Student: The target is a toxin protein from the bacterial family Lachnospiraceae.
Target sequence: MDIKLSKAEVSRFLAEMNRILEDENFNIDTNFRLIKSTKEEIEYSTPFTLIDLDFDIFDVVNELKSLEVNHYSEAKLDEDDPNPPILLVFSKIIGGKEIYIKIKCRDINNIGQVICVSFHYAKWNMQYPYK
The binder is a nanobody, numbered straight along its chain.
Starting design: QVQLVESGGGLVQAGGSLRLSCAASGSIDDIVLYGWYRQAPGKERELVAAIRVEDGSTYYADSVKGRFTISRDNAKNTVYLQMNSLKPEDTAVYYCAAYSLIPNGVYWGQGTQVTVSS

This is the structural model for those sequences.
């Protein structure tokens, strides 16, 4: 099911994400998590994409910090989670190819965490409702 | 902290109608989406309908399109599911859900049983 977020909602999400990522006390081990699922075709997986780009986890964080509303693609429910929150999908060109980026932000014990659920080459052409 | 209280479930003959209600209270200003889920015995929980707080736009599962209508009374902070032309396949526990975006989260009601007899 497609959930259409407004420009204002996407902007507020990015502002909160960046509040966490740009905080002077940001700690990569507590405030960020990158999921490395390999369930799909290898060439459209996060592990493959990171190796092909020669990216480490800090490179991923830097790419997230540069996301803007015009990179927004869609929102969807996280149906693999027993409490399926809204996930935001973004995309932008990195290394000449579209990168599929799927994110949620959570608060656990008053600690904000950005979770990058996907960071991989897009298998299909991406849609950009606000560009 | 958001509390959701569901009501309106029950037993109904096939072809009949029911209206479910979900009263929301607490810290609801951060809620961007309300949804109705259902779970039948032995099946996975599924989203049947959703409504956006900002503009009232709606979403429906294909199995309920044209039969179910989601709506919201802003003054009462209550979400409704009008279920018409009910089928035995609609028998399930129905759950109200509310979604926050910042941080991403979901709140659940207790569930209300809907039973459609042939």
How does it sit?

Tutor: Its third loop, CDR3, does much of the work. The binder's Tyr99 and Leu101 lie on greasy target residues, including Ile86 and Phe13, while Ile102 lies along the target helix carrying Phe13 and Glu16. The binder's Asn104 pairs backbone to backbone with Cys105 on a target strand. Elsewhere, the binder's Leu33, Leu47, Ala50 and Tyr59 surround the target's Met1 and Ile3, and Arg52 forms a salt bridge with the target's Glu9. All of this is computed: a model predicts each complex and judges how binding changes, and nothing has been measured.

Student: Take V106P first. The binder's Val106, late in CDR3, touches the target's Asn83 and Pro84. What does proline do?

Tutor: It is predicted to impair binding, so the start remains the running best. Pro106 keeps both contacts, but neighbouring Asn104 loses its touch on the target's Lys104 and its side chain's hydrogen bond to the Cys105 backbone. Perhaps the stiffer proline disturbs the loop beside it.

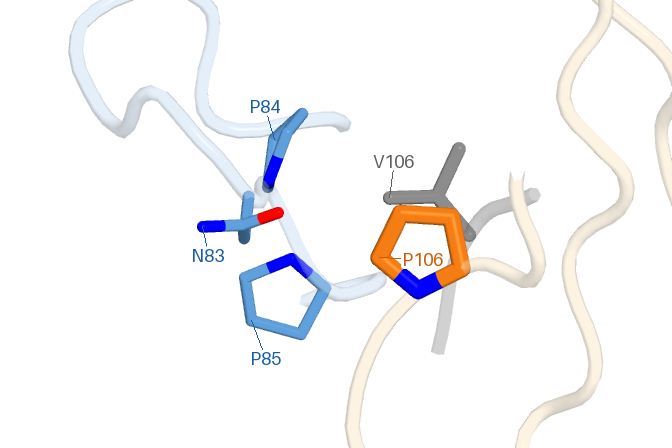
Close-up of V106P near the target's Asn83, Pro84 and Pro85, with the old side chain gray, the new one orange and the target blue. The close-ups each come from a single predicted structure, whose polar contacts are dashed; the text counts only contacts that most of the models share.

Student: Next, a double mutant, E54K with P103A. Glu54, in CDR2, hydrogen-bonds to the target's Ser6 but sits near Glu9, a like charge. Pro103, in CDR3, covers the target's Arg106 and Asp107.

Tutor: Predicted binding is much weaker, and neither mutation is kept. The model finds no reliable placement for the pair, so there are no new contacts to read. Alanine offers less surface than proline, which may contribute, but the two effects can't be separated.

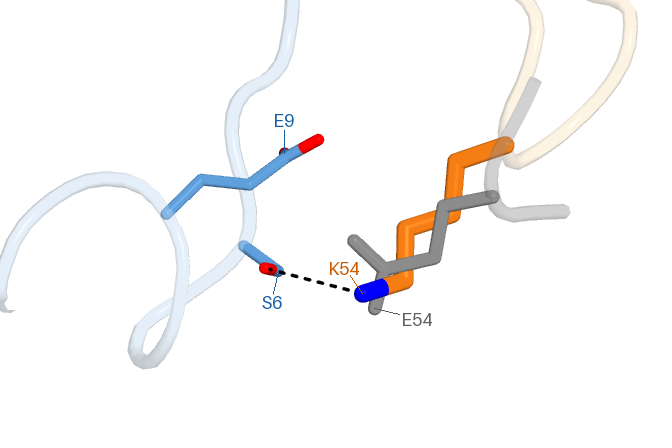
Close-up of E54K beside the target's Ser6 and Glu9.

Student: Another pair: L33K and Y99D. Leu33, in CDR1, rests on the target's Ile3, and Tyr99 covers Leu77, Pro84 and Ile86.

Tutor: Together they are predicted to strongly destabilize the complex, and the start stands. Again the pose is unreliable. Both mutations put a charge where the binder had met greasy target residues, a likely cost, though the share of each is unknown.

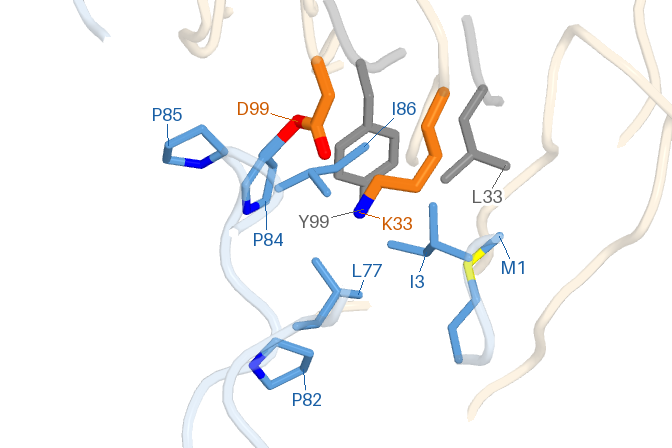
Close-up of Y99D and L33K with the target's Met1, Ile3, Leu77, Pro82, Pro84, Pro85 and Ile86.

Student: What about a gentler change at the same CDR1 position, L33I, still facing the target's Ile3?

Tutor: Predicted binding is reduced, so Leu33 stays. Ile33 still touches Ile3. The losses are in CDR3, where Pro103 leaves the target's Arg106 and Asn104 loses Lys104 and its backbone pairing with Cys105. Isoleucine is as greasy as leucine but shaped differently; the contacts don't show how that would reach so far.

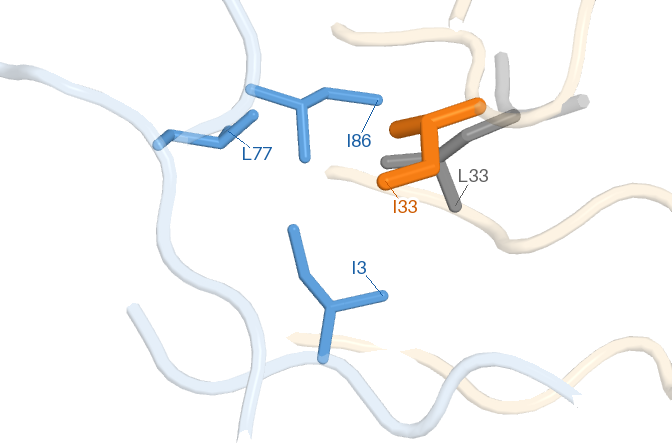
Close-up of L33I with the target's Ile3, Leu77 and Ile86.

Student: Now P103M alone, replacing the proline that covers the target's Arg106 and Asp107.

Tutor: This mutant is predicted to diminish binding severely, and the running best is unchanged. No dependable pose emerges. Methionine is greasy too, but it lacks proline's restraint on the backbone, which may matter in this loop.

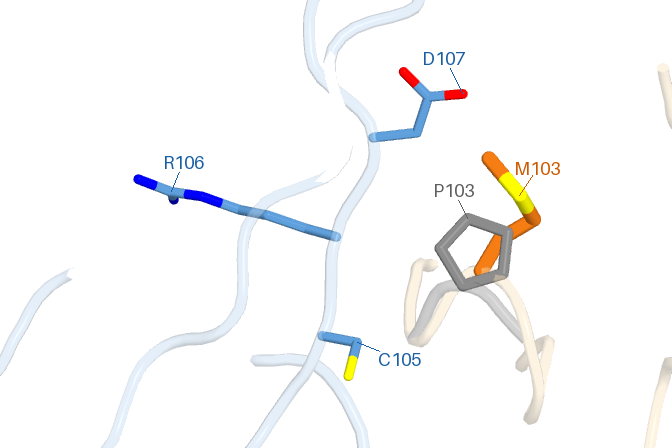
Close-up of P103M with the target's Cys105, Arg106 and Asp107.

Student: Then N104A with G105E. Asn104's side chain hydrogen-bonds to the backbones of the target's Ile86 and Cys105, and its own backbone pairs with Cys105. Gly105 only grazes Pro85.

Tutor: Predicted binding is improved, and both mutations join the running best. Ala104 gives up the side-chain hydrogen bonds but keeps the backbone pairing and the touch on Lys104. Glu105 merely grazes the target's Pro85 and Asp107. These contacts don't explain the gain, nor say which mutation earns it.

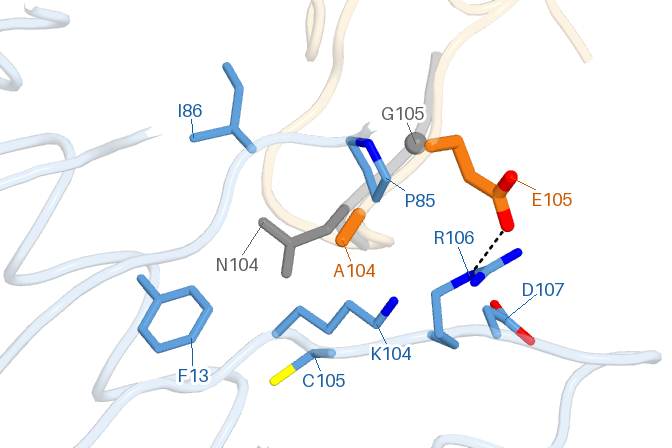
Close-up of N104A and G105E with the target's Phe13, Pro85, Ile86, Lys104, Cys105, Arg106 and Asp107.

Student: On that background, R52S. Arg52, in CDR2, holds the target's Glu9 by a salt bridge and hydrogen-bonds to the Lys4 backbone.

Tutor: The mutation is predicted to impair binding badly, so Arg52 stays. The pose can't be trusted in detail, but serine is short and uncharged, so it probably can't replace the grip on Glu9.

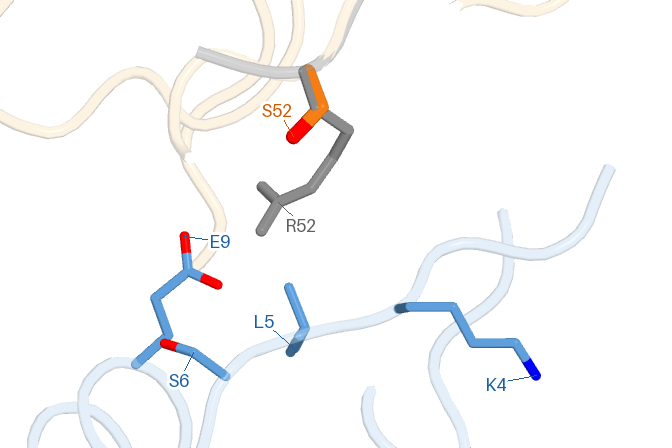
Close-up of R52S, laid onto the earlier design's pose, with the target's Lys4, Leu5, Ser6 and Glu9.

Student: And Y59S, also in CDR2, where Tyr59 lies against the target's Met1?

Tutor: Predicted binding is weaker, and Tyr59 is retained. Ser59 still touches Met1, and Arg52 even gains a contact with the target's Leu5. Serine is much smaller and more polar, so it likely covers Met1 less well.

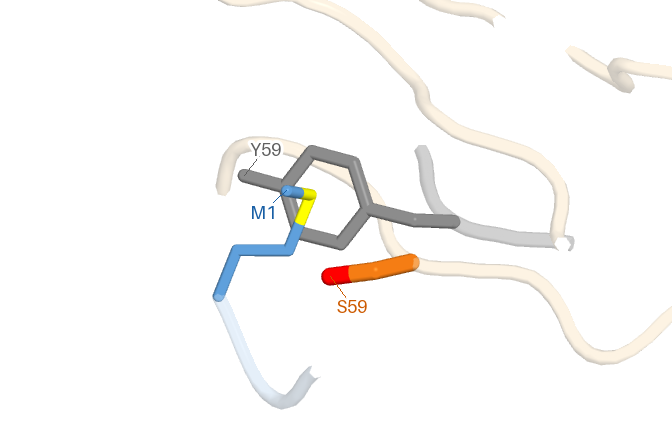
Close-up of Y59S with the target's Met1.

Student: I102F enlarges a greasy CDR3 residue. Ile102 touches the target's Phe13 and Glu16.

Tutor: Predicted binding is essentially unchanged, and the mutation isn't carried forward. Phe102 keeps Glu16 and trades Phe13 for Ile20 and Cys105, while Ala104 loses Lys104 and Val106 loses Asn83. The new contacts may roughly offset the lost ones.

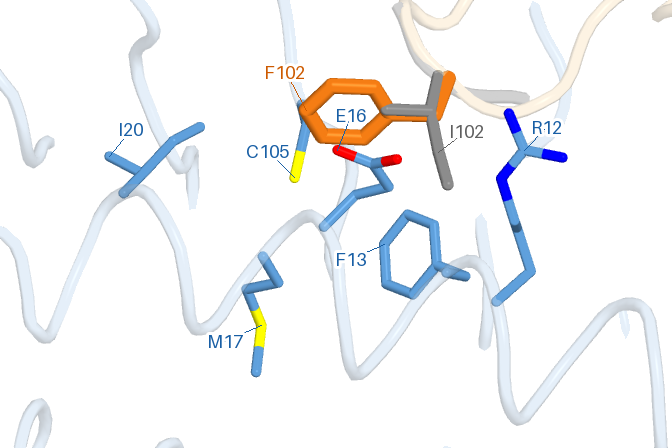
Close-up of I102F with the target's Arg12, Phe13, Glu16, Met17, Ile20 and Cys105.

Student: Back to Pro103, on the target's Arg106 and Asp107. P103K adds a positive charge near an aspartate.

Tutor: Even so, it is predicted to destabilize the complex, and Pro103 stays. Lys103 does form a salt bridge with Asp107, and Val106 gains Pro84. But Leu101 lets go of the target's Leu5 and Ile86, and Ile102 of Phe13. The new charge pair probably doesn't repay that lost greasy contact.

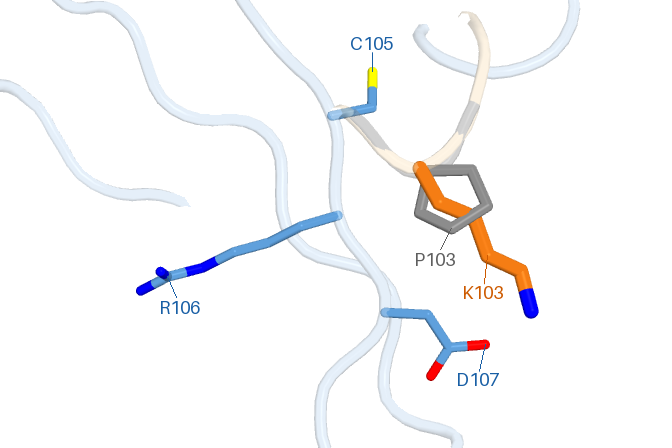
Close-up of P103K with the target's Cys105, Arg106 and Asp107.

Student: Y99H next. In the running best, Tyr99 touches the target's Leu77 and Ile86.

Tutor: This one is predicted to boost binding, and His99 enters the running best. It keeps both contacts, adds Pro84 and hydrogen-bonds to that residue's backbone. The binder's Tyr37 and Val106 also reach Pro84. A smaller ring that is still aromatic and polar seems to suit this spot.

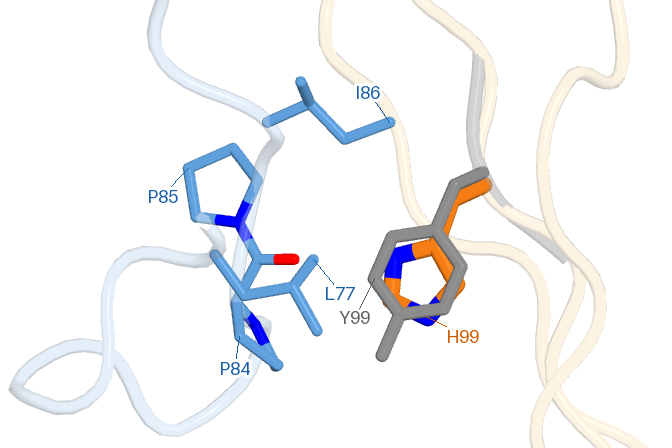
Close-up of Y99H with the target's Leu77, Pro84, Pro85 and Ile86.

Student: E105P, then. Glu105 only brushes the target's Asp107, so is it dispensable?

Tutor: Not by this prediction: binding is reduced, and Glu105 remains. Pro105 has no lasting contact with the target, and its neighbours lose some: Leu101 leaves Leu88, Pro103 leaves Arg106 and Ala104 leaves Lys104. A rigid proline here may upset the loop around it.

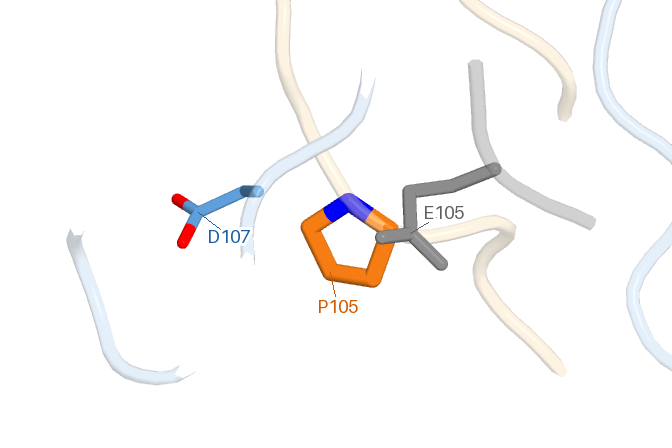
Close-up of E105P with the target's Asp107.

Student: Would an aromatic do at 103? P103F replaces the proline on the target's Arg106 and Asp107.

Tutor: It is predicted to diminish binding, so the mutation is dropped. Phe103 touches Asp107 but not Arg106, and Leu101 loses Ile86. Extra size doesn't seem to make up for losing proline's restraint.

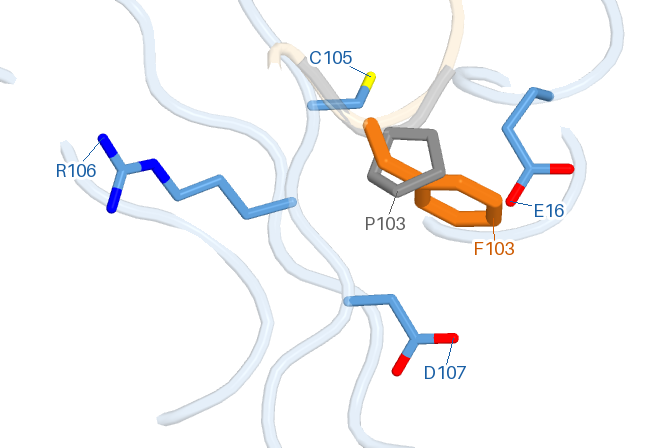
Close-up of P103F with the target's Glu16, Cys105, Arg106 and Asp107.

Student: P103M comes round again, now with Ala104, Glu105 and His99 in place. Pro103 still covers Arg106 and Asp107.

Tutor: The complex is again predicted to be less stable, though the drop is smaller than on the starting design. Pro103 stays. Met103 keeps only Asp107; Arg52 gains Ile3, but Leu101 loses the target's Leu5 and Leu88. As before, a flexible chain may be a poor stand-in for proline.

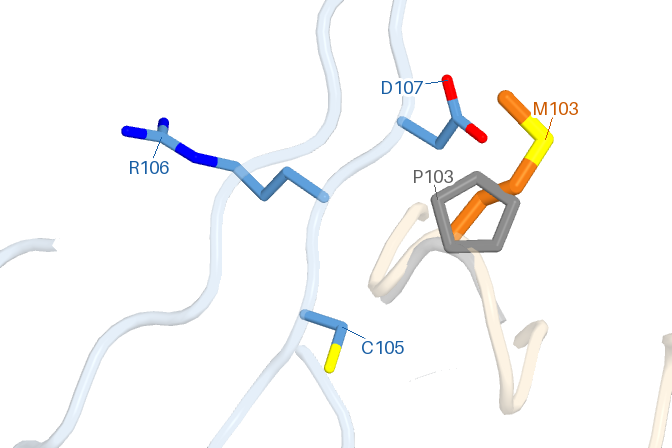
Close-up of P103M with the target's Cys105, Arg106 and Asp107.

Student: Now L101M with P103E. Leu101 is buried among the target's Leu5, Glu9, Phe13, Ile86 and Leu88, and Pro103 covers Arg106 and Asp107.

Tutor: Predicted binding is far weaker, and neither mutation is kept. Met101 loses Phe13 and Leu88, while Glu103 only skims Cys105, Arg106 and Asp107. Ile102 also leaves Phe13, and Ala104 swaps Lys104 for Arg106. A negative charge near Asp107 may hurt, but the pair can't be untangled.

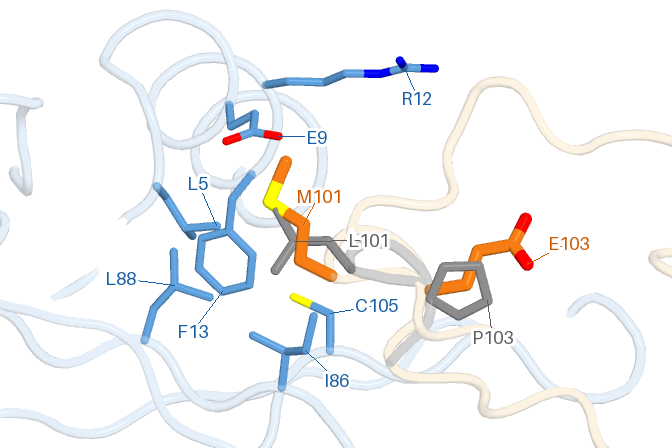
Close-up of L101M and P103E with the target's Leu5, Glu9, Arg12, Phe13, Glu16, Ile86, Leu88 and Cys105.

Student: V106P also returns, on the current background. Val106 touches the target's Asn83 and Pro84, as it did at the start.

Tutor: This time it is predicted to improve binding greatly, and Pro106 joins the running best. It holds the same two residues. Elsewhere, Val32 gains the target's Glu9, Leu47 gains Glu79 and Arg52 gains Ile3, while Leu101 loses Leu88 and Pro103 loses Arg106. The same mutation did harm before, so its effect seems to depend on the surrounding loop; the contacts don't reveal why.

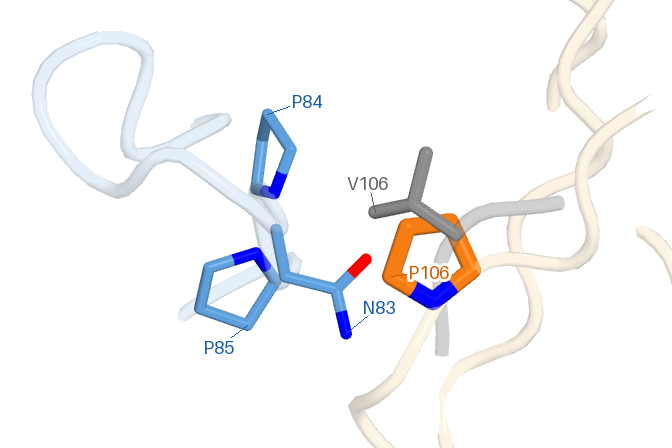
Close-up of V106P with the target's Asn83, Pro84 and Pro85.

Student: R52H: Arg52 now touches the target's Ile3, besides bonding to the Lys4 backbone and Glu9. Can histidine cope?

Tutor: Predicted binding holds steady, and Arg52 is kept. His52 loses Ile3 and Lys4 but hydrogen-bonds to Glu9. Glu54 gains a contact with Glu9, and Leu33 loses Met1. Unlike serine, histidine still engages Glu9, which may be what counts.

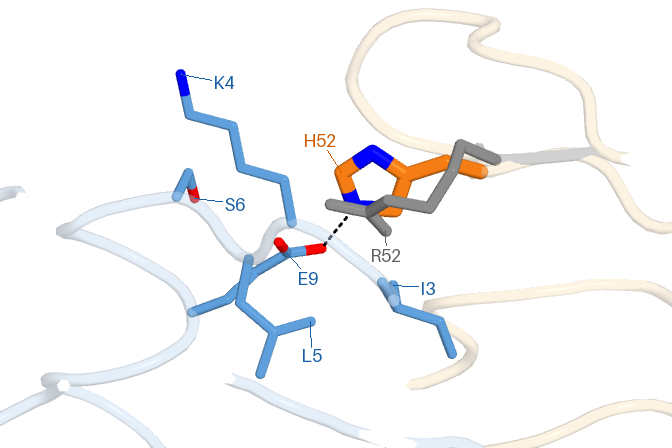
Close-up of R52H with the target's Ile3, Lys4, Leu5, Ser6 and Glu9.

Student: Last, A104W with P106N. Ala104 touches the target's Lys104 and pairs through its backbone with Cys105; Pro106 covers Asn83 and Pro84.

Tutor: The pair is predicted to impair binding severely, so both are rejected. Asn106 hydrogen-bonds to Asn83 and to the Pro84 backbone, but Trp104 moves to Arg106 and the pairing with Cys105 is gone. His99 loses Pro84, and Leu101 loses Leu5. Tryptophan's bulk may force the loop away, though the mutations weren't separated.

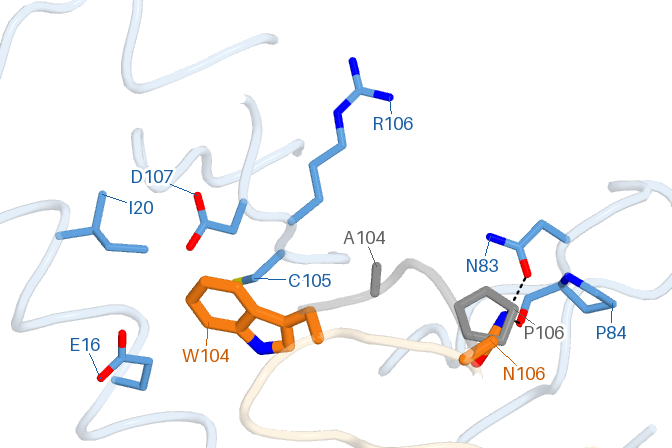
Close-up of A104W and P106N with the target's Glu16, Ile20, Asn83, Pro84, Cys105, Arg106 and Asp107.

Student: So which design stands at the end?

Tutor: The one carrying Y99H, N104A, G105E and V106P. Its predicted binding is far stronger than the start's, and its modelled interface is confident. Glu105 now forms a salt bridge with the target's Arg106.
Final design: QVQLVESGGGLVQAGGSLRLSCAASGSIDDIVLYGWYRQAPGKERELVAAIRVEDGSTYYADSVKGRFTISRDNAKNTVYLQMNSLKPEDTAVYYCAAHSLIPAEPYWGQGTQVTVSS

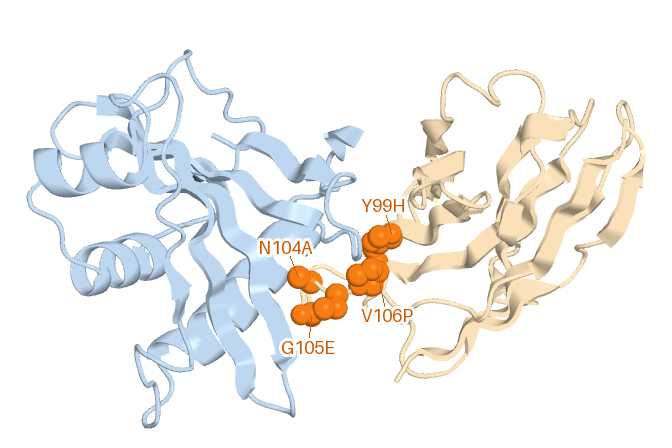
The whole final complex, target pale blue and binder pale orange, with the side chains that differ from the start as orange spheres.

Student: What does this target want from a binder, then?

Tutor: The predictions favor a greasy patch around the target's Met1 and Ile3: leucine at 33 rather than isoleucine, and tyrosine at 59 rather than serine. Position 52 needs a side chain that can engage Glu9; arginine and histidine do, serine does not. At 99, histidine is preferred to tyrosine, and aspartate fared badly, though only alongside L33K.

In CDR3, keep Leu101 in its greasy pocket, a cautious lesson since it was changed only together with Pro103. Position 102 accepts isoleucine or phenylalanine. Every replacement of Pro103 did worse, alone or paired, although all were tried before V106P, after which its contacts fade. At 104, a small residue that preserves the backbone pairing with Cys105 looks safest, and glutamate at 105 is favored over proline. Proline at 106 helps only once the other changes are in place, so a mutation that fails on one background can merit another try on a later one.

Avoid charges facing the greasy patches, bulk against the Cys105 strand, and trading greasy contact for a single new salt bridge. These are computed preferences; whether any of these designs really binds is unknown.